Recognition of an ANTAR domain-containing protein by an antibody Fv

A small helical protein poses a difficult chemical problem for an antibody. Nonpolar and charged side chains lie close together on its surface, and burying the former usually means stripping water from the latter, which then need new partners. The target here is an ANTAR domain-containing protein from Actinomycetes. All structures and binding outcomes are computational estimates, and none has been measured.

Target sequence: MGTSSELNGVLSERHVIAIAVGMLMQRCKLRRIDATRRLTQVATVSKVSMFDAASLLIDTHPRPLRPEYN

Starting Fv: VH: QVQLVQSGAEVKKPGASVKVSCKGSGYTFTDYYLHWVRQAPGQRLEWIGEIDPGDGDTRYNQKFKGRVTLTVDISASTAYMELSSLRSEDTAVYYCARSFLIFGALDIWGQGTLVTVSS VL: DVVMTQSPLSLPVTPGEPASISCRSSQSLQSRFGNYRLNWYLQKPGQSPQLLIYGAKYQYSGVPDRFSGSGSGTDFTLKISRVEAEDVGVYYCMQNLYLPYTFGQGTKVEIK

Predicted starting complex, target first:
Amino acid sequence: MGTSSELNGVLSERHVIAIAVGMLMQRCKLRRIDATRRLTQVATVSKVSMFDAASLLIDTHPRPLRPEYN
Amino acid sequence: QVQLVQSGAEVKKPGASVKVSCKGSGYTFTDYYLHWVRQAPGQRLEWIGEIDPGDGDTRYNQKFKGRVTLTVDISASTAYMELSSLRSEDTAVYYCARSFLIFGALDIWGQGTLVTVSS
Amino acid sequence: DVVMTQSPLSLPVTPGEPASISCRSSQSLQSRFGNYRLNWYLQKPGQSPQLLIYGAKYQYSGVPDRFSGSGSGTDFTLKISRVEAEDVGVYYCMQNLYLPYTFGQGTKVEIK
């Protein structure tokens, strides 16, 4: 029971973080490791968790993805 | 240090155009959207529009669409705002500001450019 | 356009005392991830606006801990736990959920 909730919570948080990292990779033309470091730096500077930084990054008025990226 | 430096004050007559520049330094210019915001004397701040320097894509406050044009020169790390058909009510301080990972949160602002429109 | 309404519009304060500024929006500012797209700025005399609070409650880097934000839906508050002389200026709330982005009227904080 607790394991299932933890996995669902971790998976949901990991998904949001992965989306934000992917957006940074696409936007800033970064490798995944560099985009992850960039998100970590933003979270640290902003005094928020990785999840909060990621959710705030992707939680904006959306712009369509460019066709060359999907 | 990250900064945005704007061109100097302008005095214009009604019907003219003005072009304000905003040069970014201390960061990767194309990683951030640039926004323009104005403040007329005694009035609240008013969002004009935004530009993605990476591809030149723009969004405008419809109040200004048709009179405002946002452009960038990537090689100069400089954004421009041109406002045409000026009227006295366009007298304001014009700011550029950037946003990044917190889209729409304007974290770094230029010093402002006073545009005065008078006969 | 989303209308942002601040109160009070003028707030005389004594240094060391708390201050509180209200901002109301004509529409909910809650995004689909549950964040509130509400930001607070301070414009000190003769300066450009500076970001204090984003996402209703998150302190921007370098902002003193005496500044805090709270609220939900359409009602938001900026609090200064102990006002200092350097805190004088005009405070603006701003929504960045709906285009065009819109600002409140401003609250002038001054030493009485």

Numbering runs sequentially along each chain, not by an antibody scheme. The starting Fv, which cannot be placed reliably on the target, is the first baseline. Each design is made from the current baseline, and only an improvement replaces it.

The design with VH L106Y and VL Y58F+Y101F is predicted to be comparable to the baseline. VL F58, in CDR-L2, rests against target V48, a reasonable nonpolar pairing, while the other two new rings find no lasting partner.

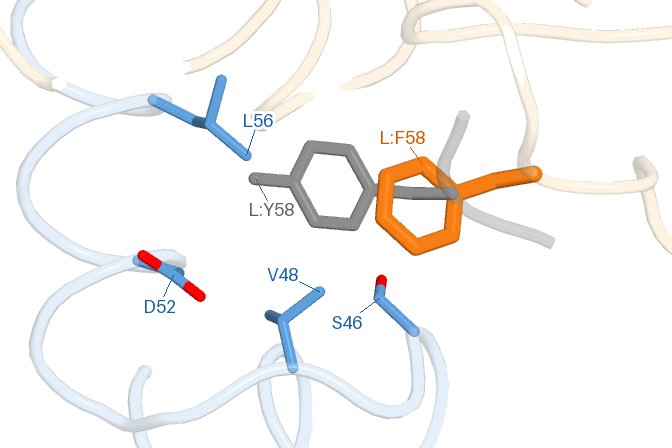
VL Y58F is shown with target S46, V48, D52 and L56, with the old side chain gray, the new one orange and target residues blue. Throughout, dashed lines are the polar contacts of just the one model drawn; only those that persist from model to model count as bonds in the text.

After VH D52P+R59E and VL Y58R, the Fv is expected to bind as before. In CDR-H2, VH P52 meets target R27 and VH E59 meets target H61, while VL R58 grazes target V48. Neither new charge forms a salt bridge with the target.

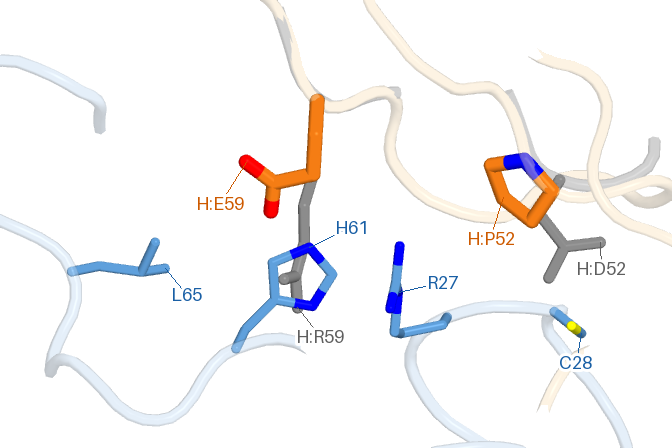
VH D52P+R59E is shown with target R27, C28, H61 and L65, the old binder overlaid on the new pose.

The next design carries VH Y32R+D52Y and is modelled to bind about as strongly as the baseline. Adding a positive charge to CDR-H1 and removing a negative one from CDR-H2 leaves the binding mode undefined.

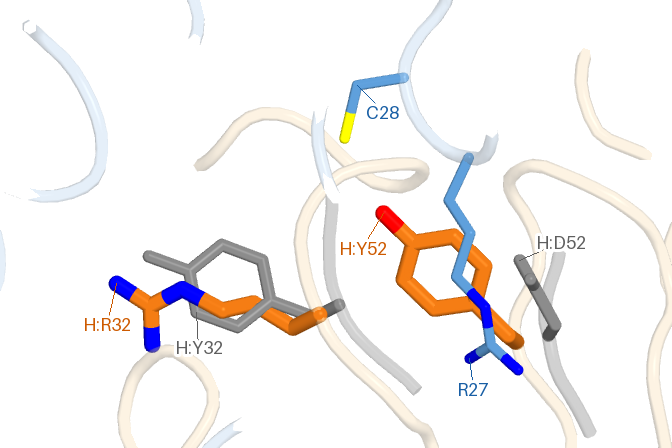
VH Y32R+D52Y is shown with target R27 and C28, the old binder overlaid on the new pose.

With VH D55E and VL Q59I, predicted binding is similar to the baseline's. A longer acid in CDR-H2 and a nonpolar residue in CDR-L2 do not settle the Fv's position.

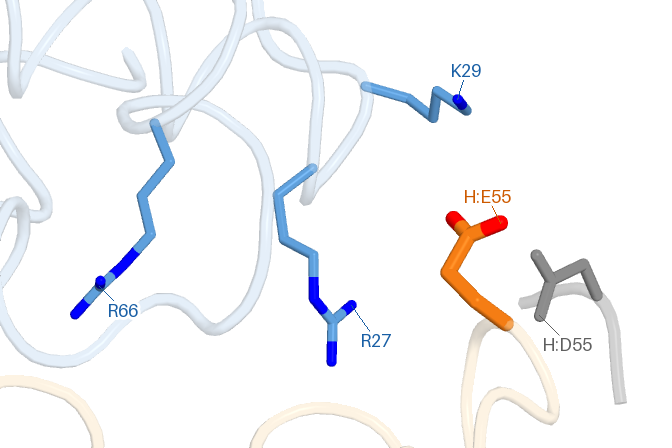
VH D55E is shown with target R27, K29 and R66.

After VL Y54S+Y101W, computed binding is little changed. The framework loses a ring and CDR-L3 gains a larger one, but no dependable contacts emerge.

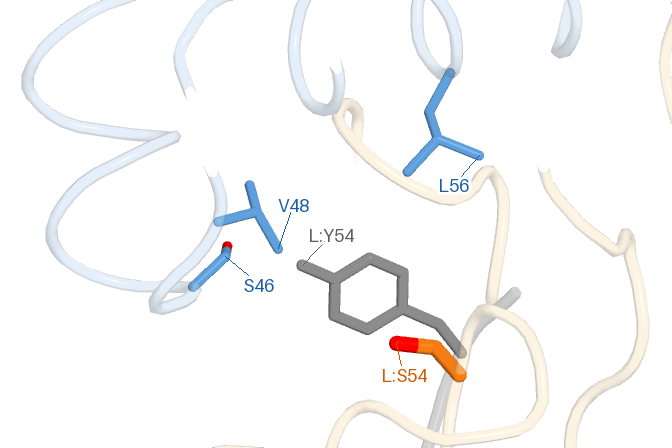
VL Y54S is shown with target S46, V48 and L56.

VL N35K+Y54H gives a design predicted to bind about as well as the baseline. VL K35, in CDR-L1, forms a salt bridge with target D52 and lies along S55 and L56 of the same helix. VL H54 hydrogen-bonds to the backbone of target S46. These pairings may only repay the cost of desolvating the polar groups.

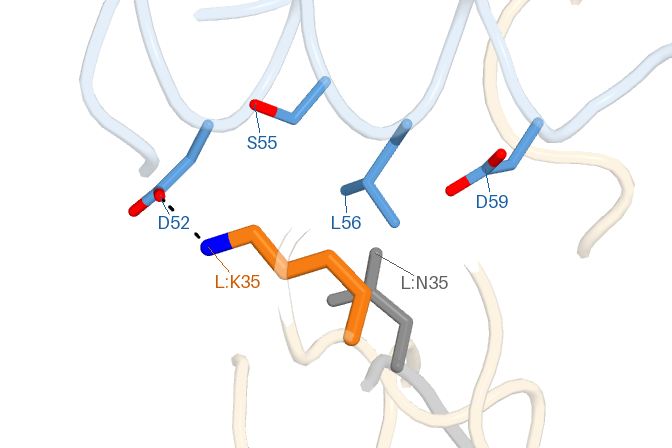
VL N35K is shown with target D52, S55, L56 and D59.

The design with VL Y54L+S61I is a weaker predicted binder than the baseline. Both mutations put aliphatic side chains in or beside CDR-L2. Neither complex is well defined, so contacts cannot explain the loss.

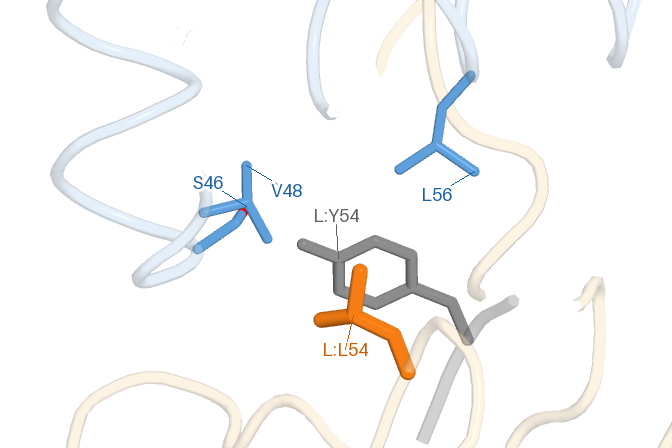
VL Y54L is shown with target S46, V48 and L56.

After VH D55Y and VL R32Y+Y54R, the Fv is expected to bind more loosely. Its placement remains uncertain. VL Y54 is replaced again, but designs with serine or histidine there hold level, so losing the tyrosine is not a sufficient explanation.

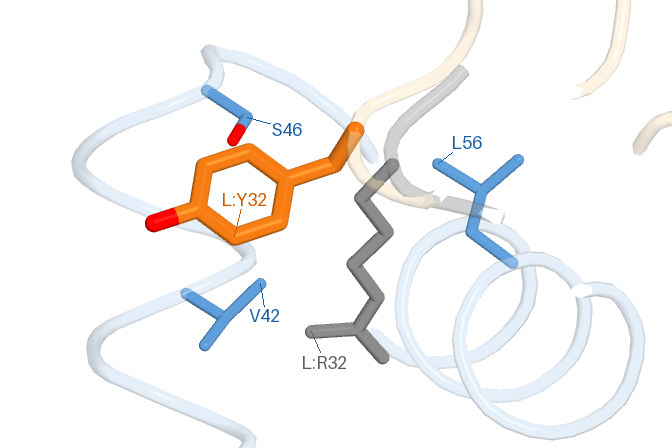
VL R32Y is shown with target V42, S46 and L56, the old binder overlaid on the new pose.

Combining VH R59M with VL F33M+L97T gives about the baseline's modelled affinity. Methionine can adapt to many nonpolar surfaces, yet placing it in CDR-H2 and CDR-L1 yields no settled interface.

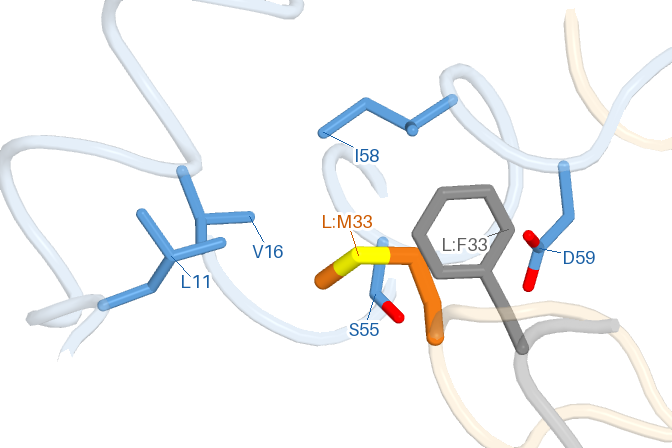
VL F33M is shown with target L11, V16, S55, I58 and D59.

The design with VH P53Q+D55W is predicted to match the baseline. CDR-H2 trades a rigid proline and an acid for an amide and a large ring, and the orientation stays unresolved.

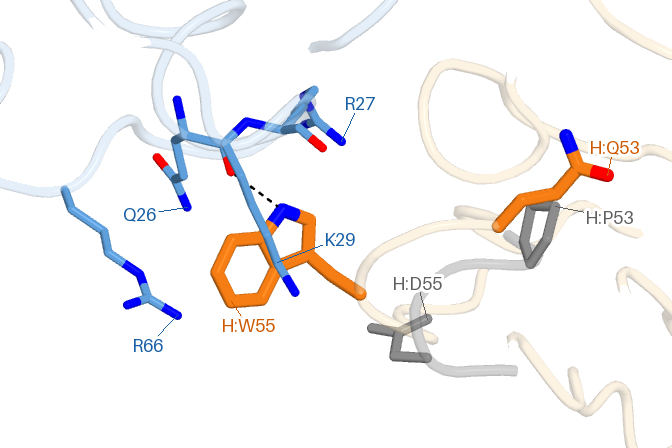
VH P53Q+D55W is shown with target Q26, R27, K29 and R66.

After VH Y33R and VL S61F, the Fv is expected to bind much as before. Neither the CDR-H1 arginine nor the CDR-L2 phenylalanine can be assigned a reliable partner.

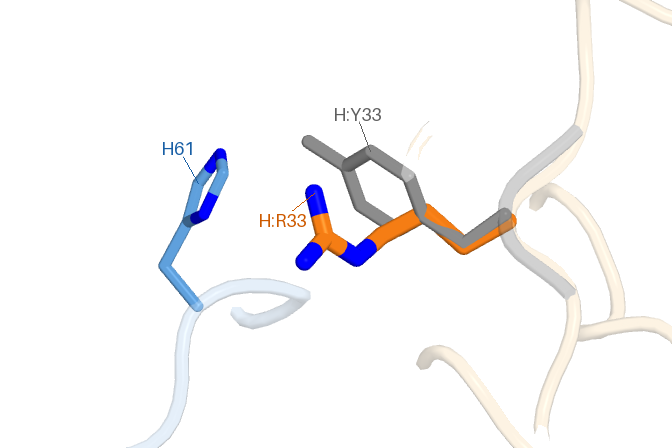
VH Y33R is shown with target H61, the old binder overlaid on the new pose.

VH Y33F+E50D gives a design computed to bind about as strongly as the baseline. These conservative mutations remove a hydroxyl and shorten an acid without defining the complex.

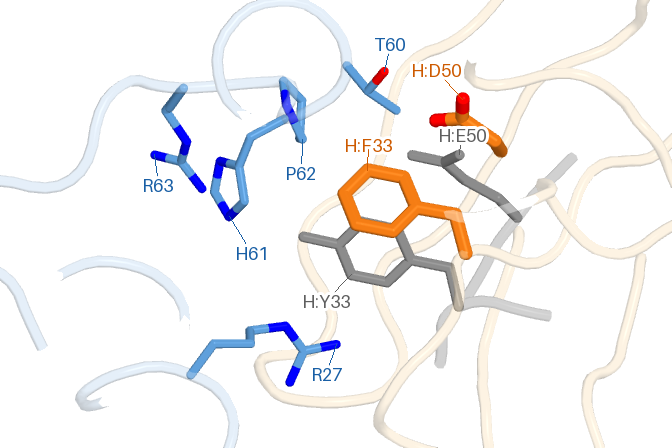
VH Y33F+E50D is shown with target R27, T60, H61, P62 and R63.

The design with VH G54Q and VL F33L is a stronger predicted binder than the baseline, and it adopts a defined pose. In CDR-H2, where glycine offered no side chain, VH Q54 lies against target R27 and hydrogen-bonds to its backbone. In CDR-L1, VL L33 fits against target I58 and D59. Holding two separate helices may fix the orientation, although neither mutation can be credited alone. Both are carried forward.

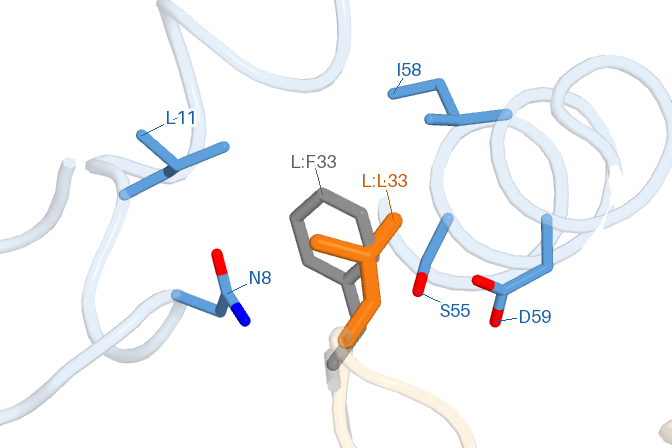
VL F33L is shown with target N8, L11, S55, I58 and D59, the old binder overlaid on the new pose.

After VH Y32D+I102F and VL R37K, the Fv is predicted to bind more tightly. In CDR-H3, VH I102 touched target V42 and L56, whereas the phenylalanine reaches target L57, a suitable nonpolar partner for a ring. VH D32 only brushes target R27, as the tyrosine did, and VL K37 keeps the arginine's hydrogen bond to the backbone of target D59. The pose also shifts, and VH D57 gains a salt bridge with target R63, so the benefit need not come from the ring. All three mutations join the baseline.

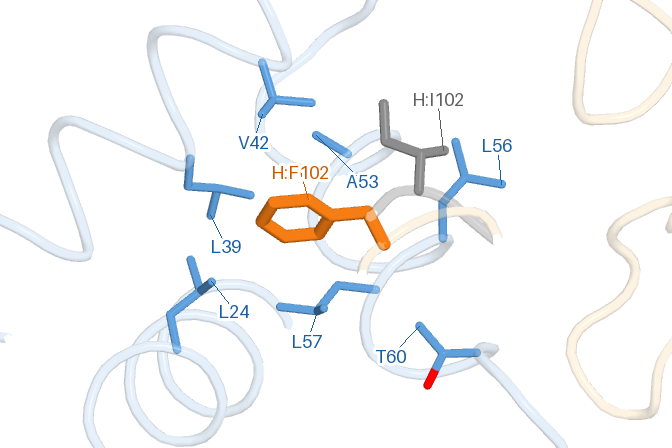
VH I102F is shown with target L24, L39, V42, A53, L56, L57 and T60.

The next design carries VH Y33W and VL L33A and is modelled to bind about as strongly as the baseline. The tryptophan engages target R27 less than the tyrosine did, and the short alanine keeps target D59 but loses I58. As the pose shifts, VL K37 forms a salt bridge with target D59 and VL Y98 meets target L65. Target R63 loses both its salt bridge with VH D57 and its like-charge contact with VH R59. Gains and losses appear to cancel, and the baseline stands.

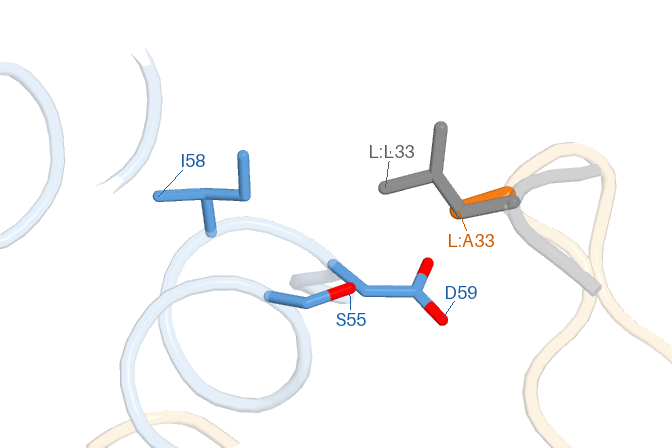
VL L33A is shown with target S55, I58 and D59.

With VH S99Y and VL Y58F, predicted binding is far stronger than the baseline's. VH S99 made no lasting contact, but the longer tyrosine extends from CDR-H3 to lie against target T60 and hydrogen-bond to its backbone. VL F58 keeps the tyrosine's contacts with target V48 and L56 and adds D52.

Neighboring residues respond. The VH L101 backbone also bonds to target T60, and VH Y33 gains a hydrogen bond to target R27 and contact with H61. Both the attractive and the repulsive contacts with target R63 disappear. The network around target T60 is a plausible source of the gain, but neither mutation is tested alone. Both enter the baseline.

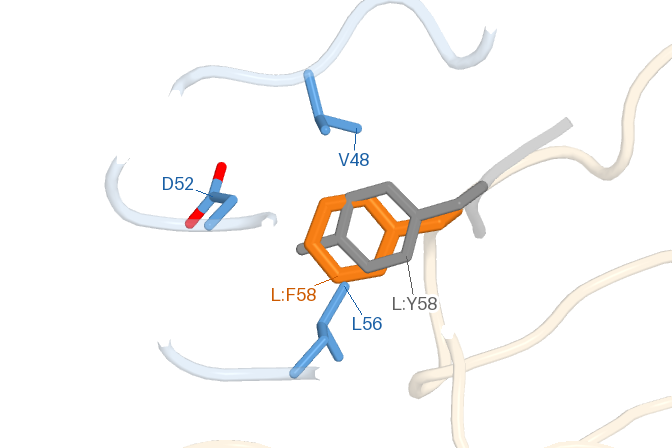
VL Y58F is shown with target V48, D52 and L56.

After VH Q54G+F102P and VL Y101W, the Fv is expected to bind far more loosely. VH F102 sat among target L24, R38, L39, V42 and L57, and proline retains only V42. VH G54 gives up the hold on target R27, while VL position 101 has no steady contact before or after. The pose shifts, breaking hydrogen bonds from VH Y33 to target R27 and from VH E50 and R59 to target H61. A new bond between VL Y54 and target S46 does not compensate. The two VH mutations probably remove anchors, though their shares are unknown, and the baseline is retained.

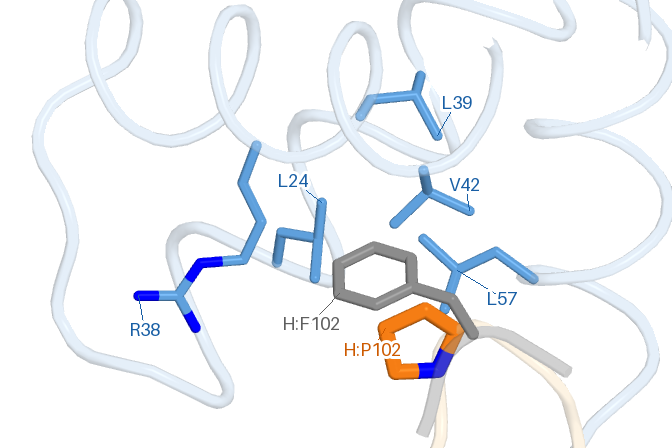
VH F102P is shown with target L24, R38, L39, V42 and L57.

Combining VH G104V with VL N35D gives a design predicted to bind far more weakly than the baseline. The valine touches target L56 and T60 but lacks the glycine's backbone hydrogen bond to T60. VH Y99 also loses its hold on target T60, and VH Y33 its bond to target R27, although VH L101 gains contact with target L57. VL N35 hydrogen-bonded to target S55 and D59. Aspartate still touches target L56, but it lacks the amide donor and puts a negative charge beside D59. Crowding in CDR-H3 and repulsion at CDR-L1 may both contribute, and neither mutation is kept.

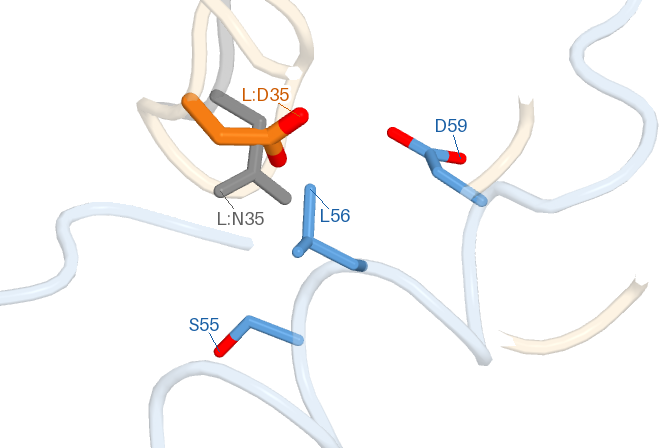
VL N35D is shown with target S55, L56 and D59, the old binder overlaid on the new pose.

The best design overall carries VH Y32D+G54Q+S99Y+I102F and VL F33L+R37K+Y58F. It has a confidently modelled interface and is predicted to bind far better than the starting Fv.

Final Fv: VH: QVQLVQSGAEVKKPGASVKVSCKGSGYTFTDDYLHWVRQAPGQRLEWIGEIDPQDGDTRYNQKFKGRVTLTVDISASTAYMELSSLRSEDTAVYYCARYFLFFGALDIWGQGTLVTVSS VL: DVVMTQSPLSLPVTPGEPASISCRSSQSLQSRLGNYKLNWYLQKPGQSPQLLIYGAKFQYSGVPDRFSGSGSGTDFTLKISRVEAEDVGVYYCMQNLYLPYTFGQGTKVEIK

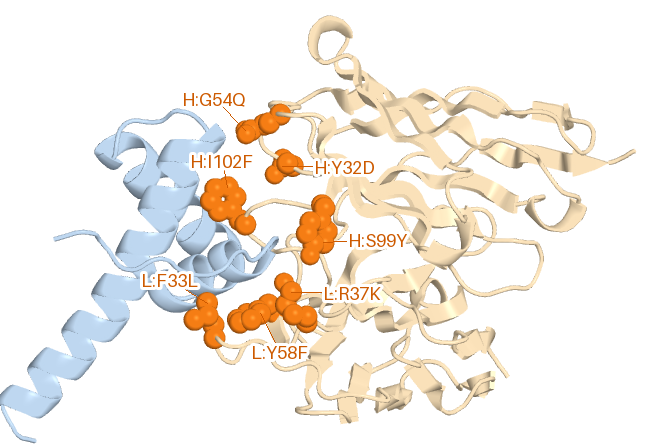
The final complex is shown with the target pale blue, the binder pale orange and side chains that differ from the start as orange spheres.

The predictions favor nonpolar packing supported by well-matched hydrogen bonds. A phenylalanine at VH 102 suits the patch formed by target L24, L39, V42 and L57, with VH F103 beside it on target V42. Rings at VL 54 and 58 cover target L56, and a leucine at VL 33 reaches target I58. Target T60 is best served by a tyrosine at VH 99 and the backbones of VH L101 and G104.

Among the polar contacts, target R27 takes a salt bridge from VH D52 and hydrogen bonds from VH Y33 and Q54. VH D31 pairs with target R38, and VH E50 and R59 bond to target H61. Target D59 favors hydrogen-bond donors, supplied by VL S31, N35 and K37. Although the evidence comes from combined mutations, the predictions argue against proline at VH 102, loss of the side chain at VH 54, added bulk at VH 104 and an acid at VL 35 facing target D59.